# A nanobody against an actinomycete BON domain-containing protein

The surface this nanobody covers combines a largely hydrophobic helix face, a short strand and loops bearing charged and aromatic side chains. It belongs to a BON domain-containing protein from Actinomycetota. All structures and outcomes here are predicted by computation, and none is measured in an experiment.

Target sequence: MSDMANTAIDDRASAERVREHADELRAAAHEIGVTDVRLLDNGVVVVHSDDPGYRHVIALVGRARDIVGSYVHVITDDVPAAVGAPPL

Starting nanobody: QVQLVESGGGLVQPGGSLRLSCAASGFTSDYYAMGWYRQAPGKQRELVARFYFGGATDYADSVKGRFTISGDNAKNTVYLQMNSLKPEDTAVYYCNAEPLEVDPNGEPNQYWGQGTQVTVSS

Numbering is sequential along each chain and follows no antibody scheme. At the start, the binder's Y52 lies against target V61, R65 and Y71, and its R50, D58 and E107 form salt bridges with target D11, R65 and R12, respectively. Each variant edits the template, the best binder so far, and is compared with it.

## The loops near target I58, R12 and N42

Y31K/E107D comes out behind in the prediction. In the template, binder Y31 in CDR1 grazes target I58, while E107 in CDR3 pairs with target R12. The variant has no reliable pose. Aspartate may be too short to keep the salt bridge, or lysine may suit the nonpolar helix poorly, but the two effects cannot be separated.

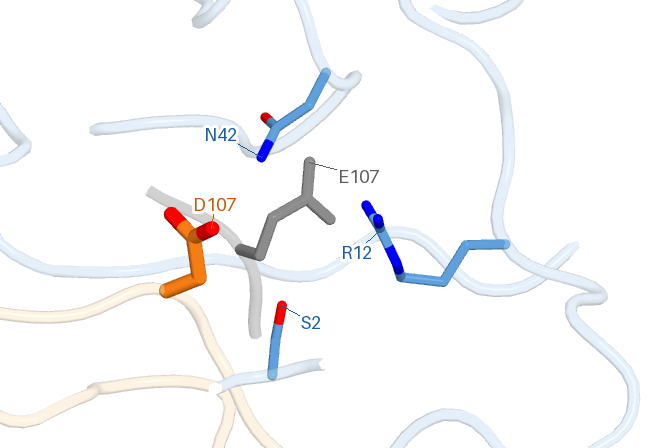
E107D near target S2, R12 and N42, laid onto the template's pose, with the old side chain gray, the new one orange and target residues blue. Each close-up shows one of several predicted models, with close polar atoms joined by dashes; some don't hold up in repeat predictions, and the text doesn't count them.

G106H is expected to hurt. This CDR3 glycine hydrogen-bonds to target N42 through its backbone, and with histidine the binder cannot be placed with confidence. The loop may need glycine's flexibility or small size here. The starting design remains the template.

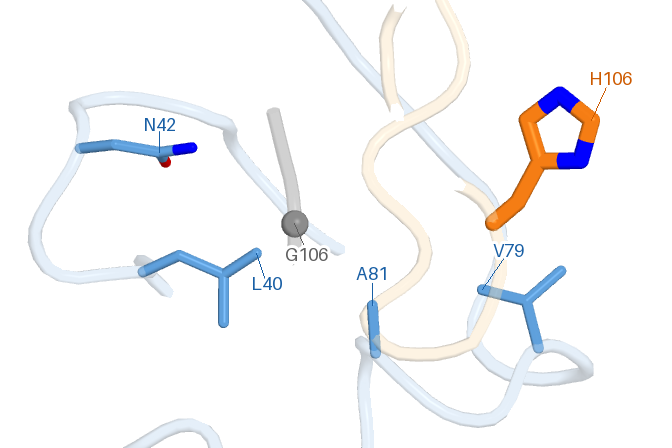
G106H on the template's pose, with target L40, N42, V79 and A81.

## Around target Y71 and the neighboring helix

A33F comes out ahead in the prediction and becomes the template. The CDR1 alanine makes no lasting contact, whereas phenylalanine rests against target Y71, plausibly supplying an aromatic partner where a methyl group falls short.

The pose also shifts. Binder Y32 gains a hydrogen bond to the backbone of target V74, P104 forms a backbone-to-backbone bond with target A81, and Q110 meets target A8. In exchange, binder T57 loses its bond to target R65, E98 its packing against target Y71, and V102 its contact with target I75.

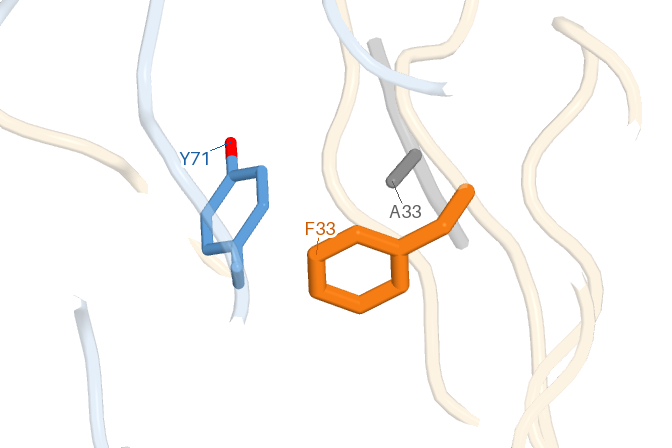
A33F beside target Y71.

With F53R, the prediction falls far behind. The CDR2 phenylalanine only brushes target I58, yet arginine leaves no dependable pose. A charge beside this hydrophobic residue may be costly in the present template, though so light a contact explains little.

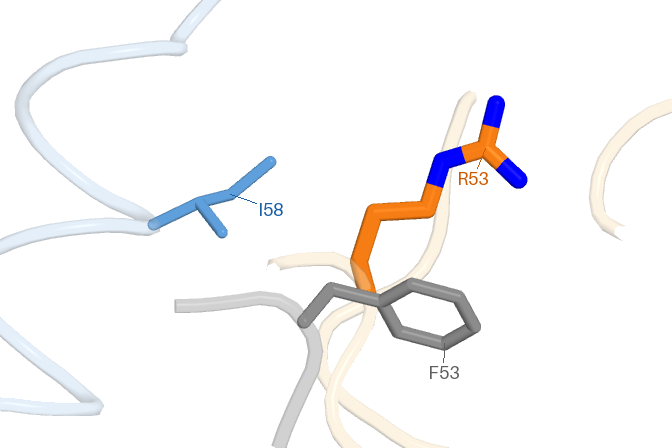
F53R beside target I58.

P99L is also expected to hurt. The CDR3 proline has no persistent target contact, so the interface does not explain why the leucine variant lacks a credible pose. An effect on loop shape is possible.

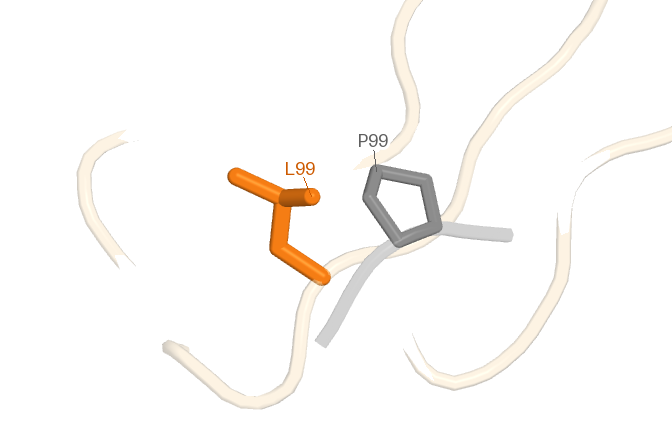
P99L, with no target residue close enough to draw.

Y52F comes out far behind in the prediction. The CDR2 tyrosine lies against target R65 and Y71, and removing just its hydroxyl leaves the binder's placement uncertain. That group may help orient the ring or suit the polar surroundings of the arginine, although no specific hydrogen bond accounts for the loss.

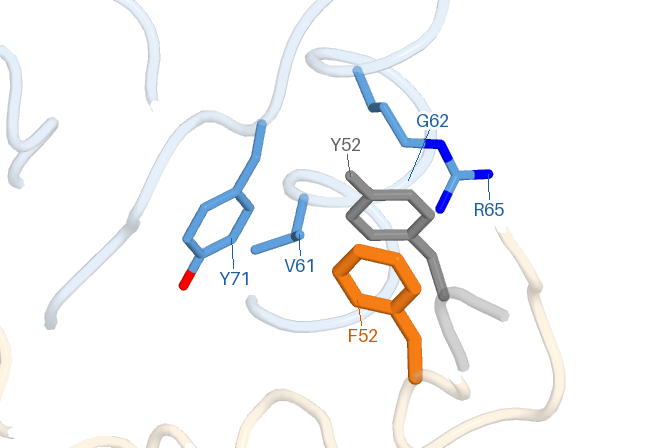
Y52F among target V61, G62, R65 and Y71.

R50N is expected to hurt badly. By now this CDR2 arginine only skims target D10 and Y71, but asparagine yields no trustworthy pose. A long, positive side chain may complement the acidic target loop holding D10 and D11 even without a steady salt bridge.

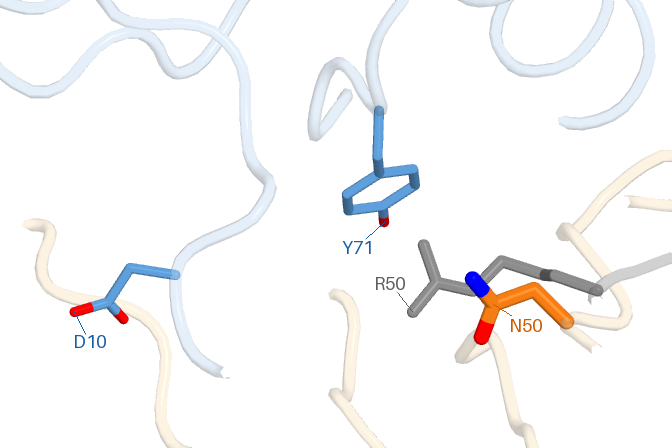
R50N near target D10 and Y71.

For R50H/Y52Q, the prediction again drops far behind. Binder R50's light touch on target D10 and Y71 and binder Y52's packing against target R65 and Y71 give way to an unresolved pose. Neither edit can be blamed alone, though the result fits the earlier losses at both positions. The template still carries only A33F.

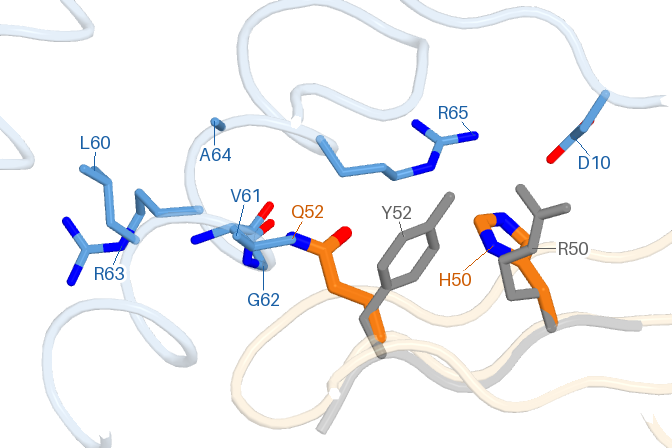
R50H/Y52Q on the template's pose, near target D10 and the stretch from L60 to R65.

E98K moves ahead in the prediction and joins the template. The CDR3 glutamate makes only glancing contact with target Y71 and H73, while lysine forms a salt bridge with target D10. Reversing the charge probably suits this acidic loop, even though it brings the lysine close to the similarly charged target R12. Elsewhere, binder G106 gains a backbone hydrogen bond to target H73, while P108 loses contact with target R12 and Q110 with target A8.

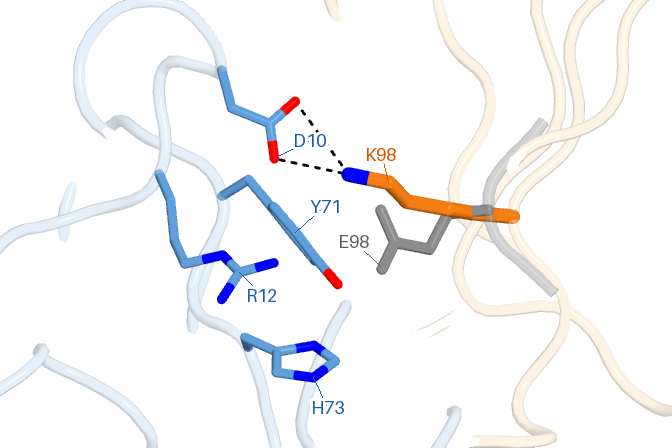
E98K among target D10, R12, Y71 and H73.

## CDR1 and CDR3 along the helix and strand

N109L is expected to hurt. Neither side chain at this CDR3 position holds a target contact, but the pose moves. Binder Y31 settles against target Y54 and I58, and K98 against target Y71. Meanwhile binder D30 leaves target I58, and Y32 loses its packing against target V61 and H73. The effect seems indirect, with the new contacts failing to compensate for the old.

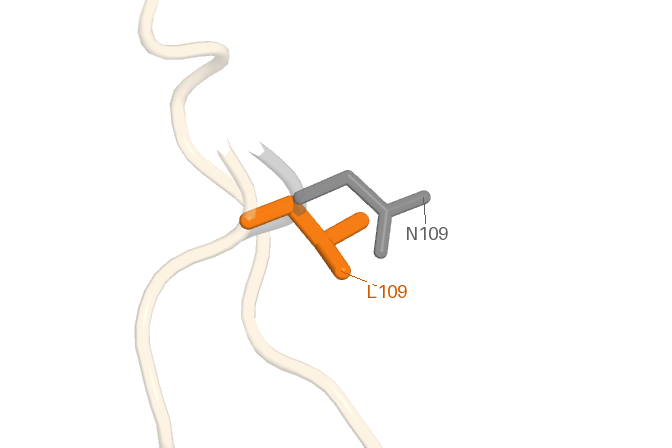
N109L, with the template laid onto the new pose and no target residue within drawing range.

Y32A/E101G comes out behind in the prediction. In CDR1, Y32 lies against target V61, Y71 and H73 and hydrogen-bonds to the backbone of target V74; alanine touches only target I58. In CDR3, E101 has no steady contact, and glycine just grazes target Y54.

As the pose shifts, binder F33 reaches target I9 and D103 bonds to target H73, and K98 is no longer close to target R12. However, binder D58 approaches the like-charged target D11, while D30 and P104 lose their contacts with target I58 and P80. Losing the tyrosine is a plausible cause, but this pair does not isolate it.

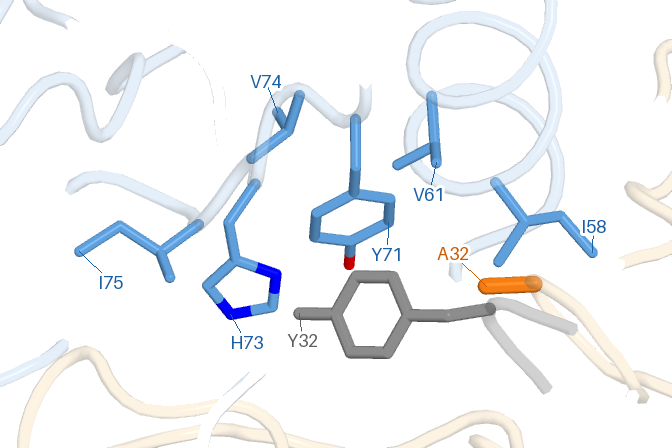
Y32A among target I58, V61, Y71, H73, V74 and I75.

Y31R is expected to do substantial harm. The tyrosine only brushes target I58, but arginine leaves no convincing pose. Together with the earlier lysine-containing variant, this suggests that a long, positive side chain fits poorly at this CDR1 position.

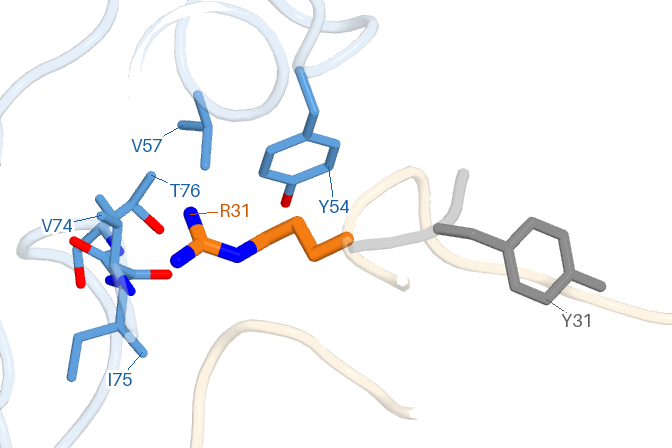
Y31R on the template's pose, near target Y54, V57, V74, I75 and T76.

N105E puts the design far behind in the prediction. The CDR3 asparagine lightly touches target A81, and glutamate keeps no steady contact. The pose shifts and binder P108 comes away from target H73. These changes seem small for such a loss, so loop shape may be involved. The template stays at A33F/E98K.

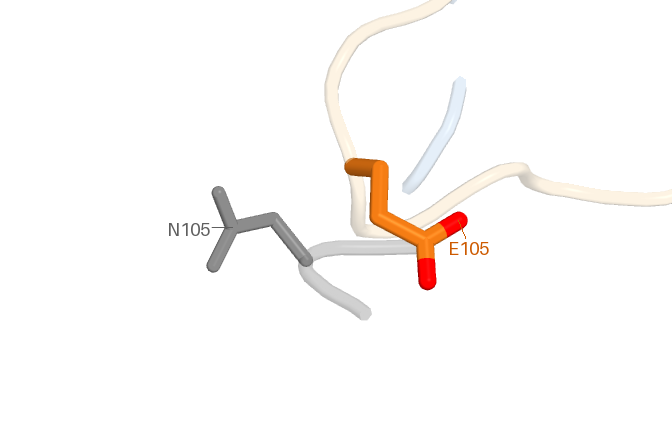
N105E, with the template laid onto the new pose and no target residue near enough to show.

F53R/P99L comes out ahead in the prediction and is carried forward. Binder F53 now packs against target I58, and arginine keeps that contact, presumably through the nonpolar part of its side chain. Binder position 99 has no steady target contact with either proline or leucine. The pose shifts, bringing binder L100 against target V57 and moving K98 away from target R12.

Each edit is predicted to hurt alone in the earlier template, which lacks E98K. The gain may therefore depend on their pairing, on K98 or on both, and neither edit earns the credit by itself.

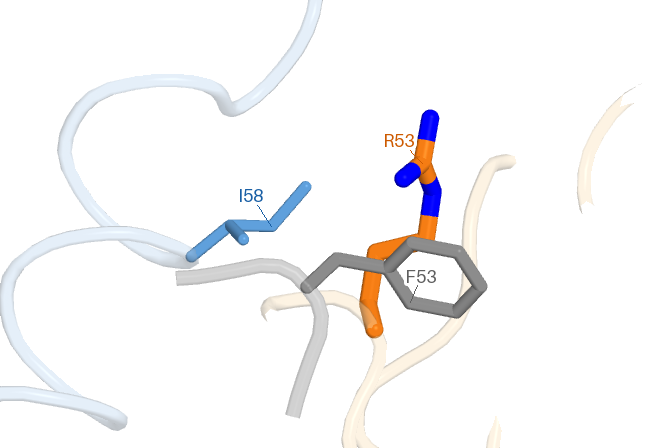
F53R beside target I58.

## The edges at target R65, P80 and A81

N105Q is expected to hurt considerably. Asparagine grazes target A81, and glutamine grazes both N42 and A81. The pose moves, and binder A56, L100 and V102 lose their contacts with target R65, V57 and V79, respectively. Since neutral glutamine and charged glutamate both fare badly, extra length is a likelier shared problem than charge.

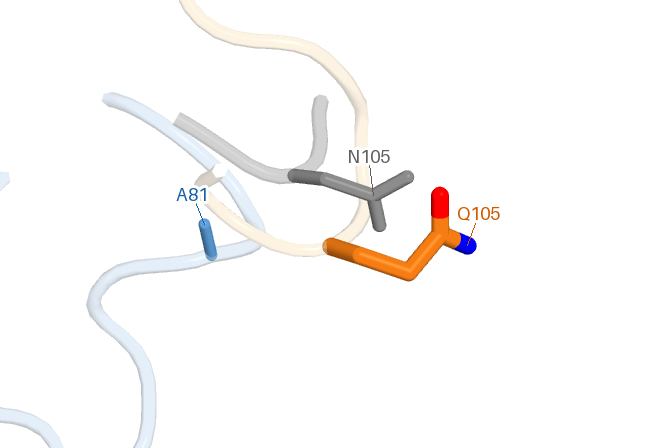
N105Q beside target A81.

D58N/Q110S falls far behind in the prediction. In the template, D58 in CDR2 forms a salt bridge with target R65, and Q110 in CDR3 hydrogen-bonds to target N6. The variant cannot be positioned reliably. Neutralizing one side chain and shortening the other could each contribute.

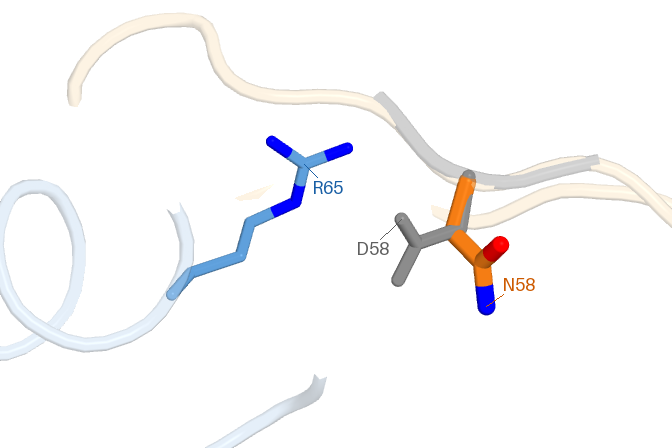
D58N on the template's pose, beside target R65.

P104E leaves the prediction essentially level, and the template keeps its proline. Both residues at this CDR3 position rest against target P80 and form a backbone-to-backbone hydrogen bond with target A81. Reliance on the main chain probably explains why such different side chains are tolerated.

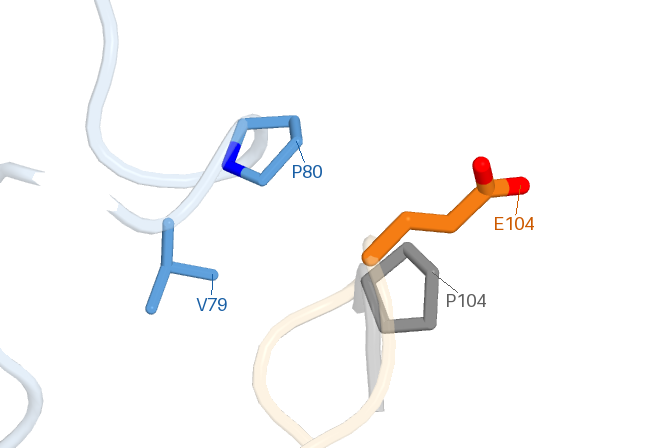
P104E beside target V79 and P80.

D58G is expected to hurt severely and is not kept. The salt bridge with target R65 disappears, and the binder adopts a different pose in which the glycine merely brushes target V79 and P80. This single edit supports the inference that the aspartate helps fix the binder's orientation.

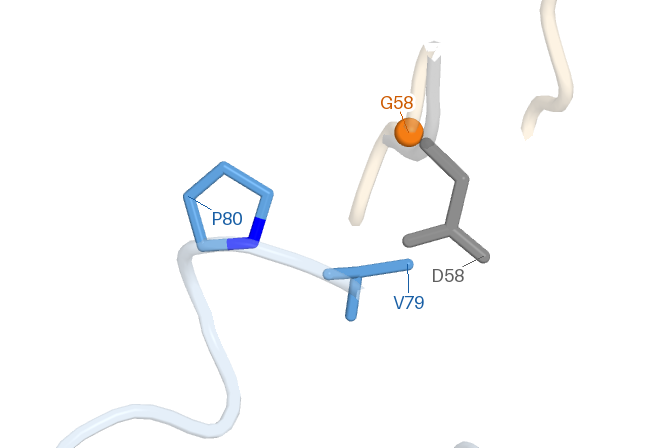
D58G near target V79 and P80, with the template laid onto the new pose.

## What the predictions favor on this surface

The best design overall carries A33F/F53R/E98K/P99L. It comes out far ahead of the start in the prediction, with moderate confidence in its interface.

Final nanobody: QVQLVESGGGLVQPGGSLRLSCAASGFTSDYYFMGWYRQAPGKQRELVARFYRGGATDYADSVKGRFTISGDNAKNTVYLQMNSLKPEDTAVYYCNAKLLEVDPNGEPNQYWGQGTQVTVSS

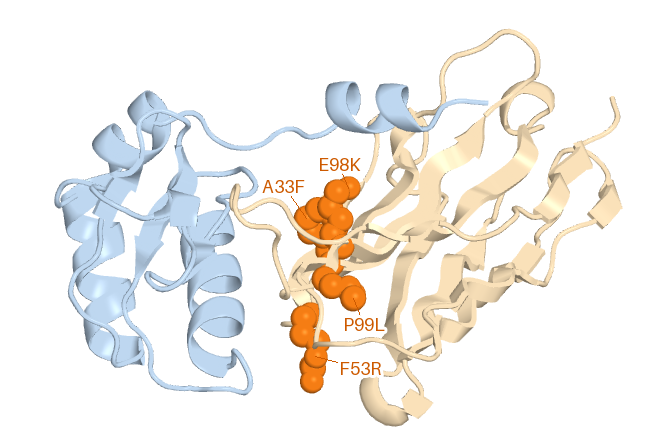
The final complex, with the target pale blue, the binder pale orange and side chains that differ from the start shown as orange spheres.

At the center, the predictions favor aromatic binder residues: F33 against target Y71, Y52 against target V61, R65 and Y71, and probably Y32, which covers target V61 and H73 and bonds to the backbone of V74. Binder L100 supplies nonpolar packing against target Y54, V57 and I58.

Around this center, they favor complementary charges. Binder D58 pairs with target R65, and E107 with target R12, although E107 is never edited alone. Positive side chains at binder positions 50 and 98 appear to suit the acidic loop around target D10, though neither holds a steady salt bridge in the final model. CDR3 also uses its backbone, with P104 bonding to target A81 and G106 to target H73.

The predictions argue against removing the charge of binder D58 or R50, dropping the hydroxyl of Y52, lengthening N105, adding bulk at G106, or introducing a positive charge at position 31 or leucine at 109. They support R53 and L99 only together and alongside F33 and K98.